Interviewer: The target is a DUF2764 family protein from Treponema sp.

Target sequence: MSFYYLMSQLPYFSLSQSSPLPITESYFLELAERNLNEAQLKTLKNISLVPEKKPREIDSSFLTAYYAWERDLRFVLGQIRGQRLKKDFSVPNNLSQSFEILSIARTATGFESPLEAEQFLNEQRFLAIKKLQPMDYFSLDSVYAYGLQLKLALRIKQFNEEAGLAEYRSMYDTILGESK

Starting antibody Fv, with each chain numbered sequentially: VH: DVQLQESGPSLVKPSQTLSLTCSVTGDSSRVPILSWIRKFPGNRLEYMGYVDFSGDAVYNPSLKSRISITRDTSKNQYYLDLNSVTTEDTATYYCANFALSYWGQGTLVTVSA VL: DIVLTQSPATLSVTPGNSVSLSCRASQSVSTFLHWYQQKSHESPRLLIKAVKYLESGIPSRFSGSGSGTDFTLSINSVETEDFGMYFCQQGYSFPFTFGGGTKLEIK

Folding the sequences together gives this model.
Amino acid sequence: MSFYYLMSQLPYFSLSQSSPLPITESYFLELAERNLNEAQLKTLKNISLVPEKKPREIDSSFLTAYYAWERDLRFVLGQIRGQRLKKDFSVPNNLSQSFEILSIARTATGFESPLEAEQFLNEQRFLAIKKLQPMDYFSLDSVYAYGLQLKLALRIKQFNEEAGLAEYRSMYDTILGESK
Amino acid sequence: DVQLQESGPSLVKPSQTLSLTCSVTGDSSRVPILSWIRKFPGNRLEYMGYVDFSGDAVYNPSLKSRISITRDTSKNQYYLDLNSVTTEDTATYYCANFALSYWGQGTLVTVSA
Amino acid sequence: DIVLTQSPATLSVTPGNSVSLSCRASQSVSTFLHWYQQKSHESPRLLIKAVKYLESGIPSRFSGSGSGTDFTLSINSVETEDFGMYFCQQGYSFPFTFGGGTKLEIK
């Protein structure tokens, strides 16, 4: 099934832009409601940047692949940081895909600033979505990929606001001598 | 902060095993995976391999039959063993974290008869 | 193994001038290209990770750019403490590999 009418209405955006996002999530979902059936819309509304601890069946090869990729990344990050992950996370079963994830995780652990590490990771997540999305831009999985990219962009804006607030509080404590 | 320190003999005879220790002090939680790197005369650097927190090691294929990297978590120490050395193994040996952002001072090992 | 070729092998510069050091990979390393400085009798020092992320404590006169196979380390207004060896390193494909280095020396 082609989603040409929906996808042709969606504006382009990128993570490197400092300008406001050209679309809200509520408006995107409003357009999607007119173009998706009930099951597809439910799947779109349940998209999350944080995969469930246990994998479950989803009628989307893109979402299944992205959640597997994100689970593998979180698992490898935990191992490299010496952290014990929850036992119900899936263990990676493809060693060749593990090398790319290992490179991302290795680089992330080299940051002294947790804020810079998370910024780097979010850029890698965006690239992973672009790499995993289908070649057919008008497919259902392309709709899901757009929704996931929009959520990621919103998370990055919120994260940067929180990072700015934390930095302000750190400066305030230092000036008052309380952070000793 | 975390500090890495290499130790071991500075002179090894050909055909012997080169054995080095990396001691991790300070916040050892920042080095859950330890790497070994060596620098040959002439400024060529070679990544030798790493060992993770569970004791699983991954080695550069160029060294695969000769190298062993191990750890002792109770001592916060990591070990490099390189078997059957030749004069071509003369190098400064470094330990570092996985991301190569923390390096030891290095130890020069000369392989000579 | 991915081969990293650094050029020039030696770069002579008068302090205050700006320079660019090149690193080229034999195949794509995406953005997993890192830069190190090593002065005489010292350990390598991480300068820039993942092409463009400046390591904490490194002066802002250092910057990096590139992607895929072609990468550049730039030093704006070289200072006397900047002289030494510079290495690029790829962390994309195991075994990780280093470039042959560029020696930055006073003219």

Designer: All structures and binding effects here, however plausible, come from computation and have not been measured.

Interviewer: What happens with H:F98I in the heavy chain and L:K52R in the light chain?

Designer: The mutant ranks far lower than its parent, the starting design, and has no reliable pose. H:F98 in CDR-H3 packs against target I80, L102 and R106, and its backbone hydrogen-bonds to R106. L:K52 in CDR-L2 forms a salt bridge with target E123. Arginine keeps that charge, so losing the broad aromatic ring is the likelier problem, though the mutations are not separated.

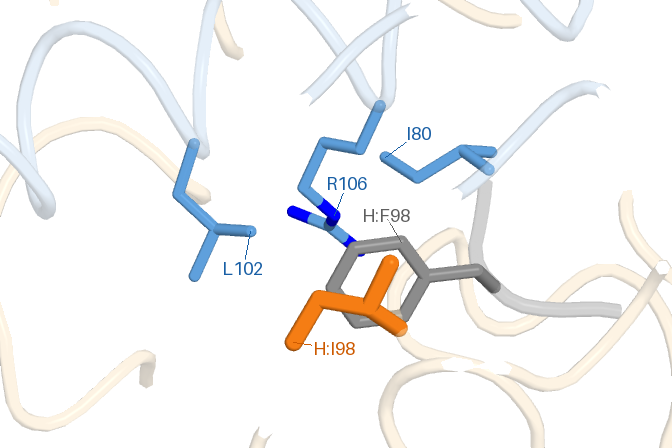
H:F98I beside target I80, L102 and R106, with the old side chain gray, the new one orange and target residues blue. Here and below, any dashes link polar atoms that lie close in one sampled model; the text goes by what most predictions agree on, which may be fewer bonds.

Interviewer: Residues without a prefix belong to the target, then. How about L:T31S with L:F96Y?

Designer: The predicted effect is positive, and this becomes the parent. L:T31 in CDR-L1 only grazes Q124, and serine makes no lasting contact. In CDR-L3, L:Y96 lies against R106 as phenylalanine did, a pairing that suits arginine's flat, charged end. Elsewhere, H:P32 loses its packing on R81. These contacts don't explain the gain.

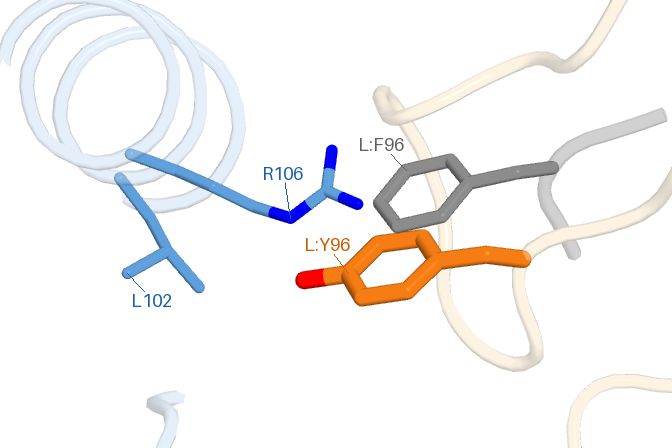
L:F96Y with target L102 and R106.

Interviewer: And L:F32Y together with L:G91P?

Designer: They are predicted to destabilize the complex severely, leaving no dependable pose. L:F32 in CDR-L1 rests on S103 and I104, while the backbone of L:G91 in CDR-L3 hydrogen-bonds to S103. Proline could distort that backbone, or the added hydroxyl could crowd the target helix.

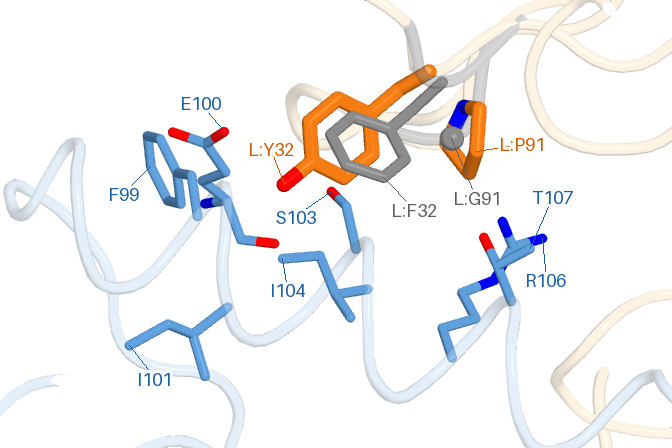
L:F32Y and L:G91P laid onto the parent's pose, near target S103, I104, R106 and T107.

Interviewer: What does L:Y92A do?

Designer: The ranking is essentially unchanged, so the parent stays. This CDR-L3 tyrosine only brushes F99, E100 and S103, and the alanine hydrogen-bonds to S103 through its backbone. That bond needs no particular side chain, which may be why the ring is dispensable.

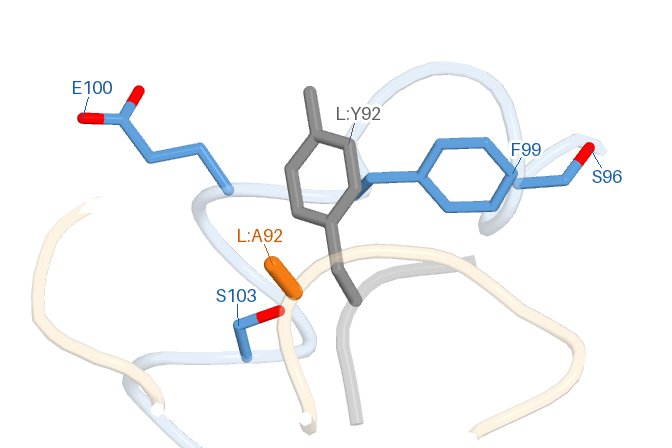
L:Y92A beside target F99, E100 and S103.

Interviewer: What about L:Q89D, also in CDR-L3?

Designer: The predicted effect is neutral, and it isn't kept. Aspartate might attract R106, but like the glutamine it makes only glancing contact, with no salt bridge. H:P32 regains its packing on R81 without evident benefit.

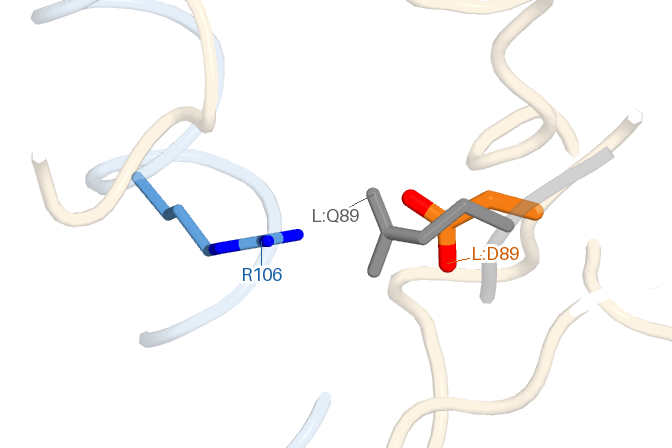
L:Q89D near target R106.

Interviewer: How does L:F32I with L:S56Q fare?

Designer: It is expected to reduce affinity. The pose shifts, and L:I32 packs on F120 in place of the ring's contacts with S103 and I104. Position L:56 in CDR-L2 just skims E112 either way. New contacts appear, with L:S31 hydrogen-bonding to Q124, L:Y53 packing on E116 and L:F94 on F99, but they apparently don't make up for the original fit.

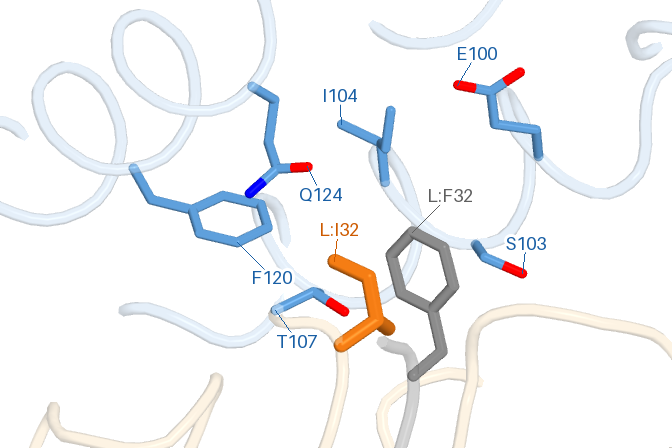
L:F32I among target S103, I104, T107 and F120.

Interviewer: And L:F32D alone?

Designer: That ranks far lower, with no trustworthy pose. A small, charged carboxylate replaces the ring covering S103 and I104, and it is probably costly to bury against that surface. This time the loss belongs to L:32 alone.

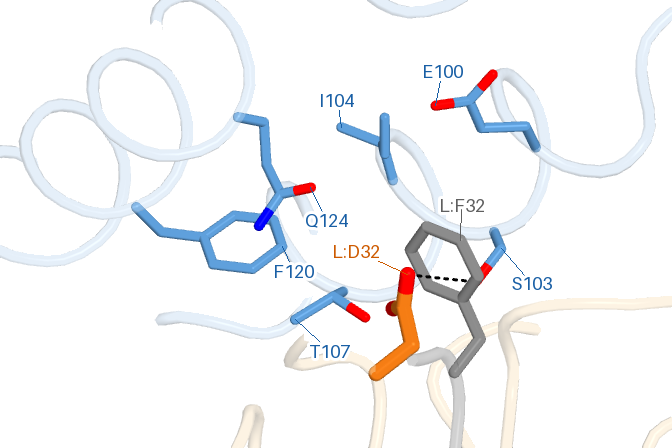
L:F32D with target E100, S103, I104 and T107.

Interviewer: What comes of H:F53G and H:L100R?

Designer: The predicted effect is strongly negative, and the model cannot place the antibody with confidence. H:F53 in CDR-H2 lightly touches Q79, Q83, L85 and K87, and H:L100 in CDR-H3 grazes R106. Such faint contacts explain little. Glycine might loosen its loop, or the new arginine might repel R106.

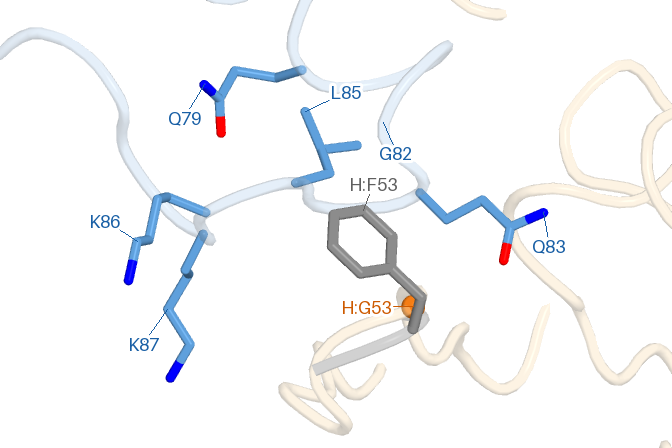
H:F53G near target Q79, Q83, L85 and K87.

Interviewer: What about H:R30G with H:V58Q?

Designer: Predicted affinity holds about level, and the parent stays. Glycine removes the salt bridge from H:R30 in CDR-H1 to E112, while H:58 in CDR-H2 has no lasting target contact with either residue. H:P32 picks up R81 again. The salt bridge seems expendable, as ion pairs exposed to water often are.

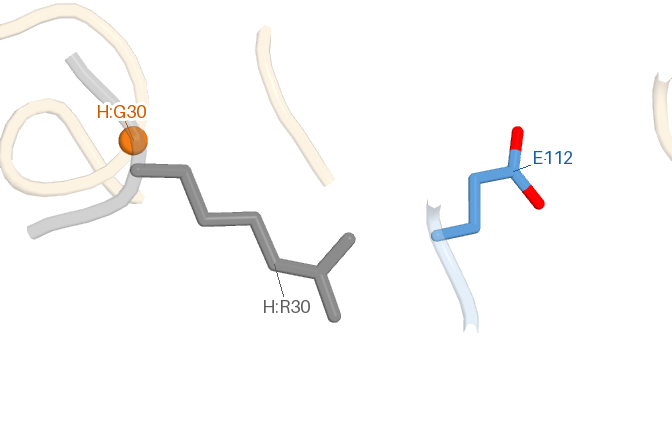
H:R30G and target E112.

Interviewer: And H:Y102W paired with L:Y53D?

Designer: A large drop in affinity is expected, and no convincing pose emerges. H:Y102 in CDR-H3 packs against E112 and hydrogen-bonds to it. L:Y53 in CDR-L2 packs on F111 and F120 and hydrogen-bonds to E123. Tryptophan lacks the hydroxyl, while aspartate gives up aromatic packing and brings negative charge toward E123. Either could be responsible.

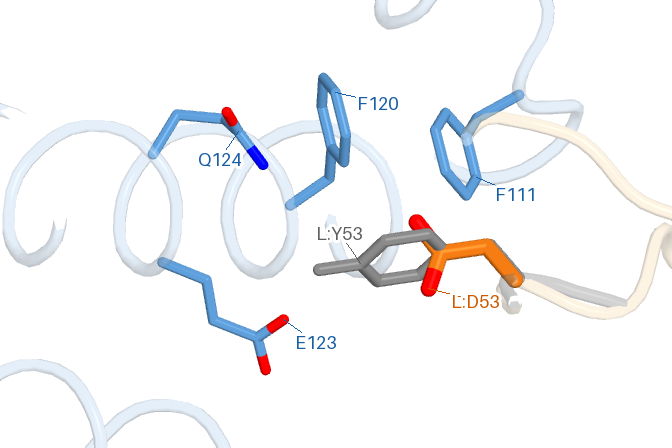
L:Y53D laid onto the parent's pose, with target F111, F120 and E123.

Interviewer: How do H:Y50F and H:L100V compare with the parent?

Designer: The mutant ranks about the same and is set aside. Neither aromatic residue at H:50 in CDR-H2 holds a contact with the target, and valine grazes R106 as leucine did. Conservative changes at such loosely engaged positions seem tolerated.

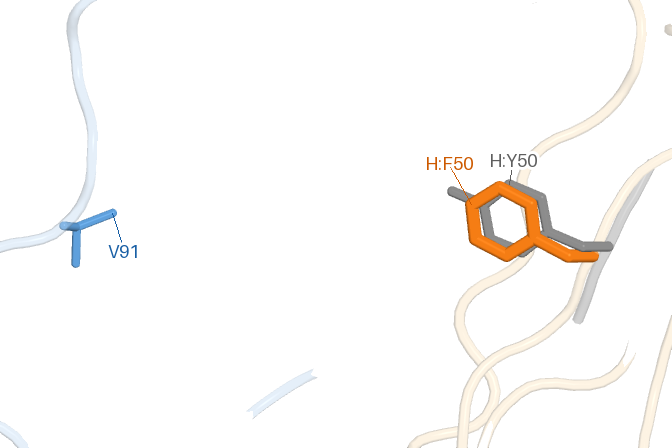
H:Y50F near target V91.

Interviewer: What does L:G91T do?

Designer: It is predicted to destabilize the complex greatly, with no reliable pose. Glycine brings its backbone close enough to hydrogen-bond to S103. Threonine's branched side chain may not fit there, or may disfavor the loop's shape. Either reading also fits the earlier mutant containing proline.

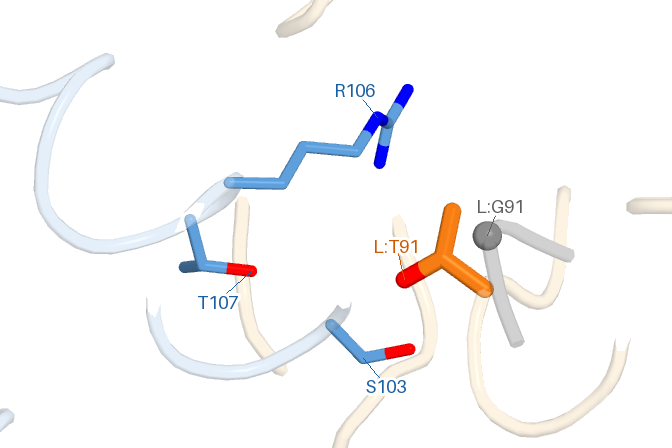
L:G91T beside target S103, R106 and T107.

Interviewer: And H:D56L with H:S101G?

Designer: The predicted effect is negative. In CDR-H2, H:D56 has no persistent contact, and leucine merely brushes P92 and N93. In CDR-H3, glycine loses the light touch of H:S101 on G110. The contacts hardly account for the decline, though a more flexible CDR-H3 might contribute.

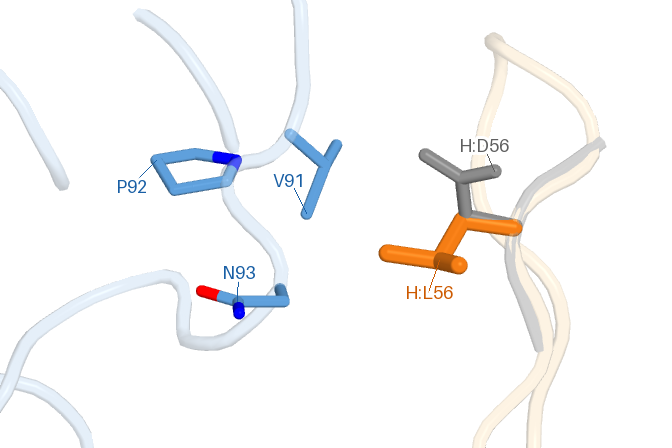
H:D56L near target V91, P92 and N93, with the old binder laid onto the new pose.

Interviewer: What about H:A99F?

Designer: It is expected to enhance affinity, and it becomes the parent. The CDR-H3 alanine scarcely reaches R106, T109 and G110, whereas phenylalanine packs on R106, T107 and G110. The ring probably fills spare room over the helix, where glycine leaves the surface open. Framework residue L:K49 gives up its packing on G110, and H:P32 regains R81.

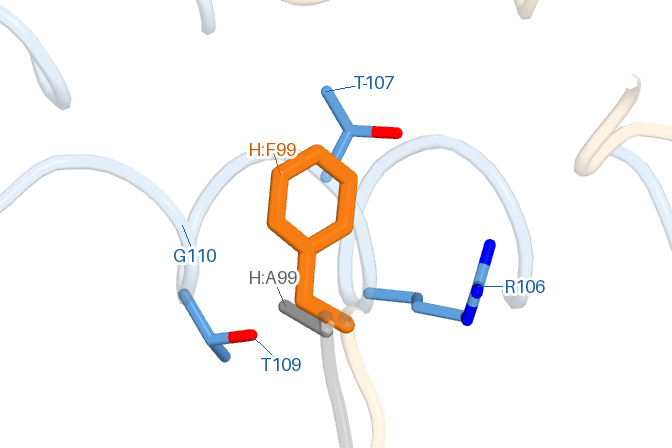
H:A99F against target R106, T107, T109 and G110.

Interviewer: From that parent, what do H:F99Q and L:Y96E give?

Designer: The mutant ranks lower. H:Q99 packs on R106, T109 and G110 and hydrogen-bonds to T109, but loses T107. L:E96 still packs on R106 and adds a salt bridge to it. Meanwhile H:F98 loses its backbone bond to R106, and H:P32 leaves R81. The new polar contacts may not repay the cost of shedding water and giving up both rings.

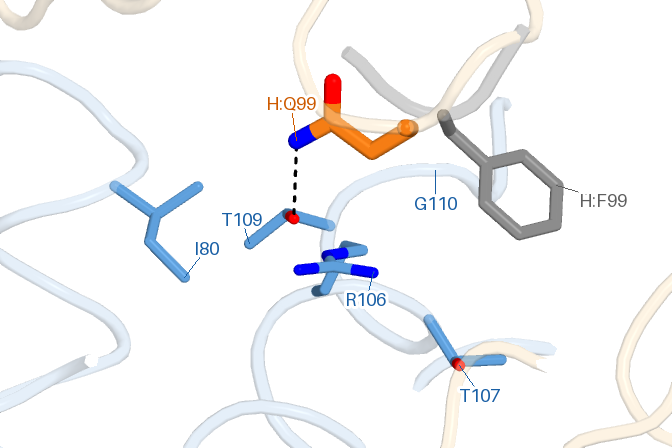
H:F99Q with target R106, T107, T109 and G110.

Interviewer: And H:F99N by itself?

Designer: Its predicted effect is sharply negative, with no credible pose. The ring's packing on R106, T107 and G110 is removed, but size cannot be the whole story, since alanine supported a pose. Asparagine may bury a polar amide without the reach that lets glutamine bond to T109.

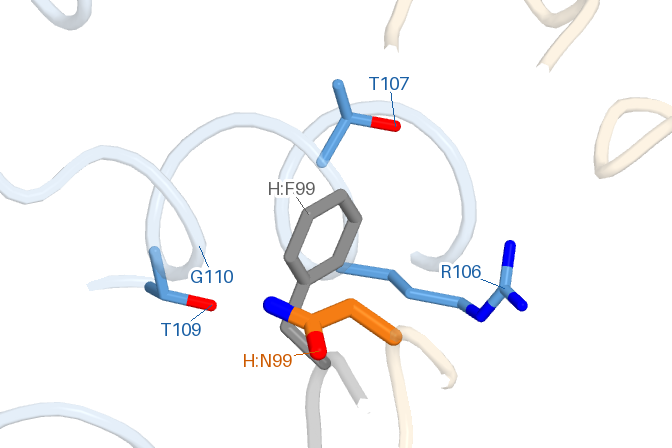
H:F99N near target R106, T107, T109 and G110.

Interviewer: What happens with H:Y50R and L:Y92A?

Designer: Together they are predicted to stabilize the complex, and both are kept. H:R50 hydrogen-bonds to N93 in a target loop, where tyrosine had no steady contact. The backbone at L:92 bonds to S103 before and after. Elsewhere, H:P32 moves from R81 to Q83 and R84, H:I33 moves from I80 to Q83, and H:F53 leaves Q79. L:Y92A was neutral on an earlier parent, which points toward the long arginine, but H:Y50R never appears alone.

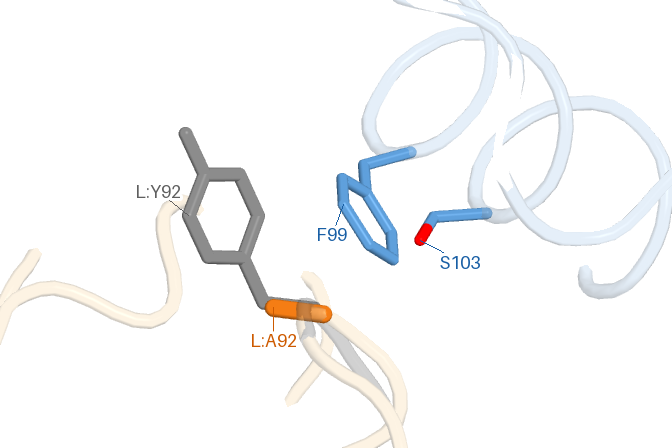
L:Y92A beside target F99 and S103.

Interviewer: Which design is best overall?

Designer: That last mutant, carrying H:Y50R, H:A99F, L:T31S, L:Y92A and L:F96Y. It ranks far higher than the start, with moderate confidence in its predicted interface.

Final sequence: VH: DVQLQESGPSLVKPSQTLSLTCSVTGDSSRVPILSWIRKFPGNRLEYMGRVDFSGDAVYNPSLKSRISITRDTSKNQYYLDLNSVTTEDTATYYCANFFLSYWGQGTLVTVSA VL: DIVLTQSPATLSVTPGNSVSLSCRASQSVSSFLHWYQQKSHESPRLLIKAVKYLESGIPSRFSGSGSGTDFTLSINSVETEDFGMYFCQQGASFPYTFGGGTKLEIK

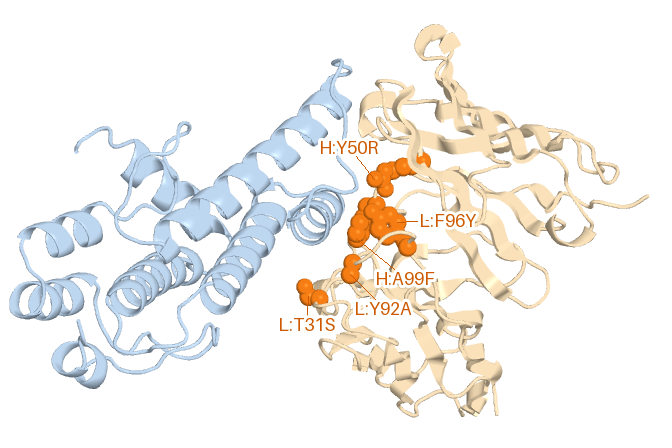
The whole final complex, with the target pale blue, the binder pale orange and side chains that differ from the start as orange spheres.

Interviewer: So what does this target want from a binder?

Designer: The predictions favor aromatic side chains along the target helix around S103 to T107: H:F98, H:F99 and L:Y96 against R106, and L:F32 over S103 and I104. They favor glycine at L:91, whose backbone joins that of L:92 in bonding to S103; alanine suffices at L:92.

The best model also has L:Y53 against F111 and F120, L:K52 and L:Y53 engaging E123, and H:Y102 bonding to E112. CDR-H2 offers polar partners to the target loop from D88 to N93, including H:R50. The individual worth of these contacts is less certain.

The predictions argue against aspartate at L:32, asparagine at H:99 and branched or rigid residues at L:91. They also discourage trading aromatic packing around R106 for polar contacts, even when the trade brings a salt bridge.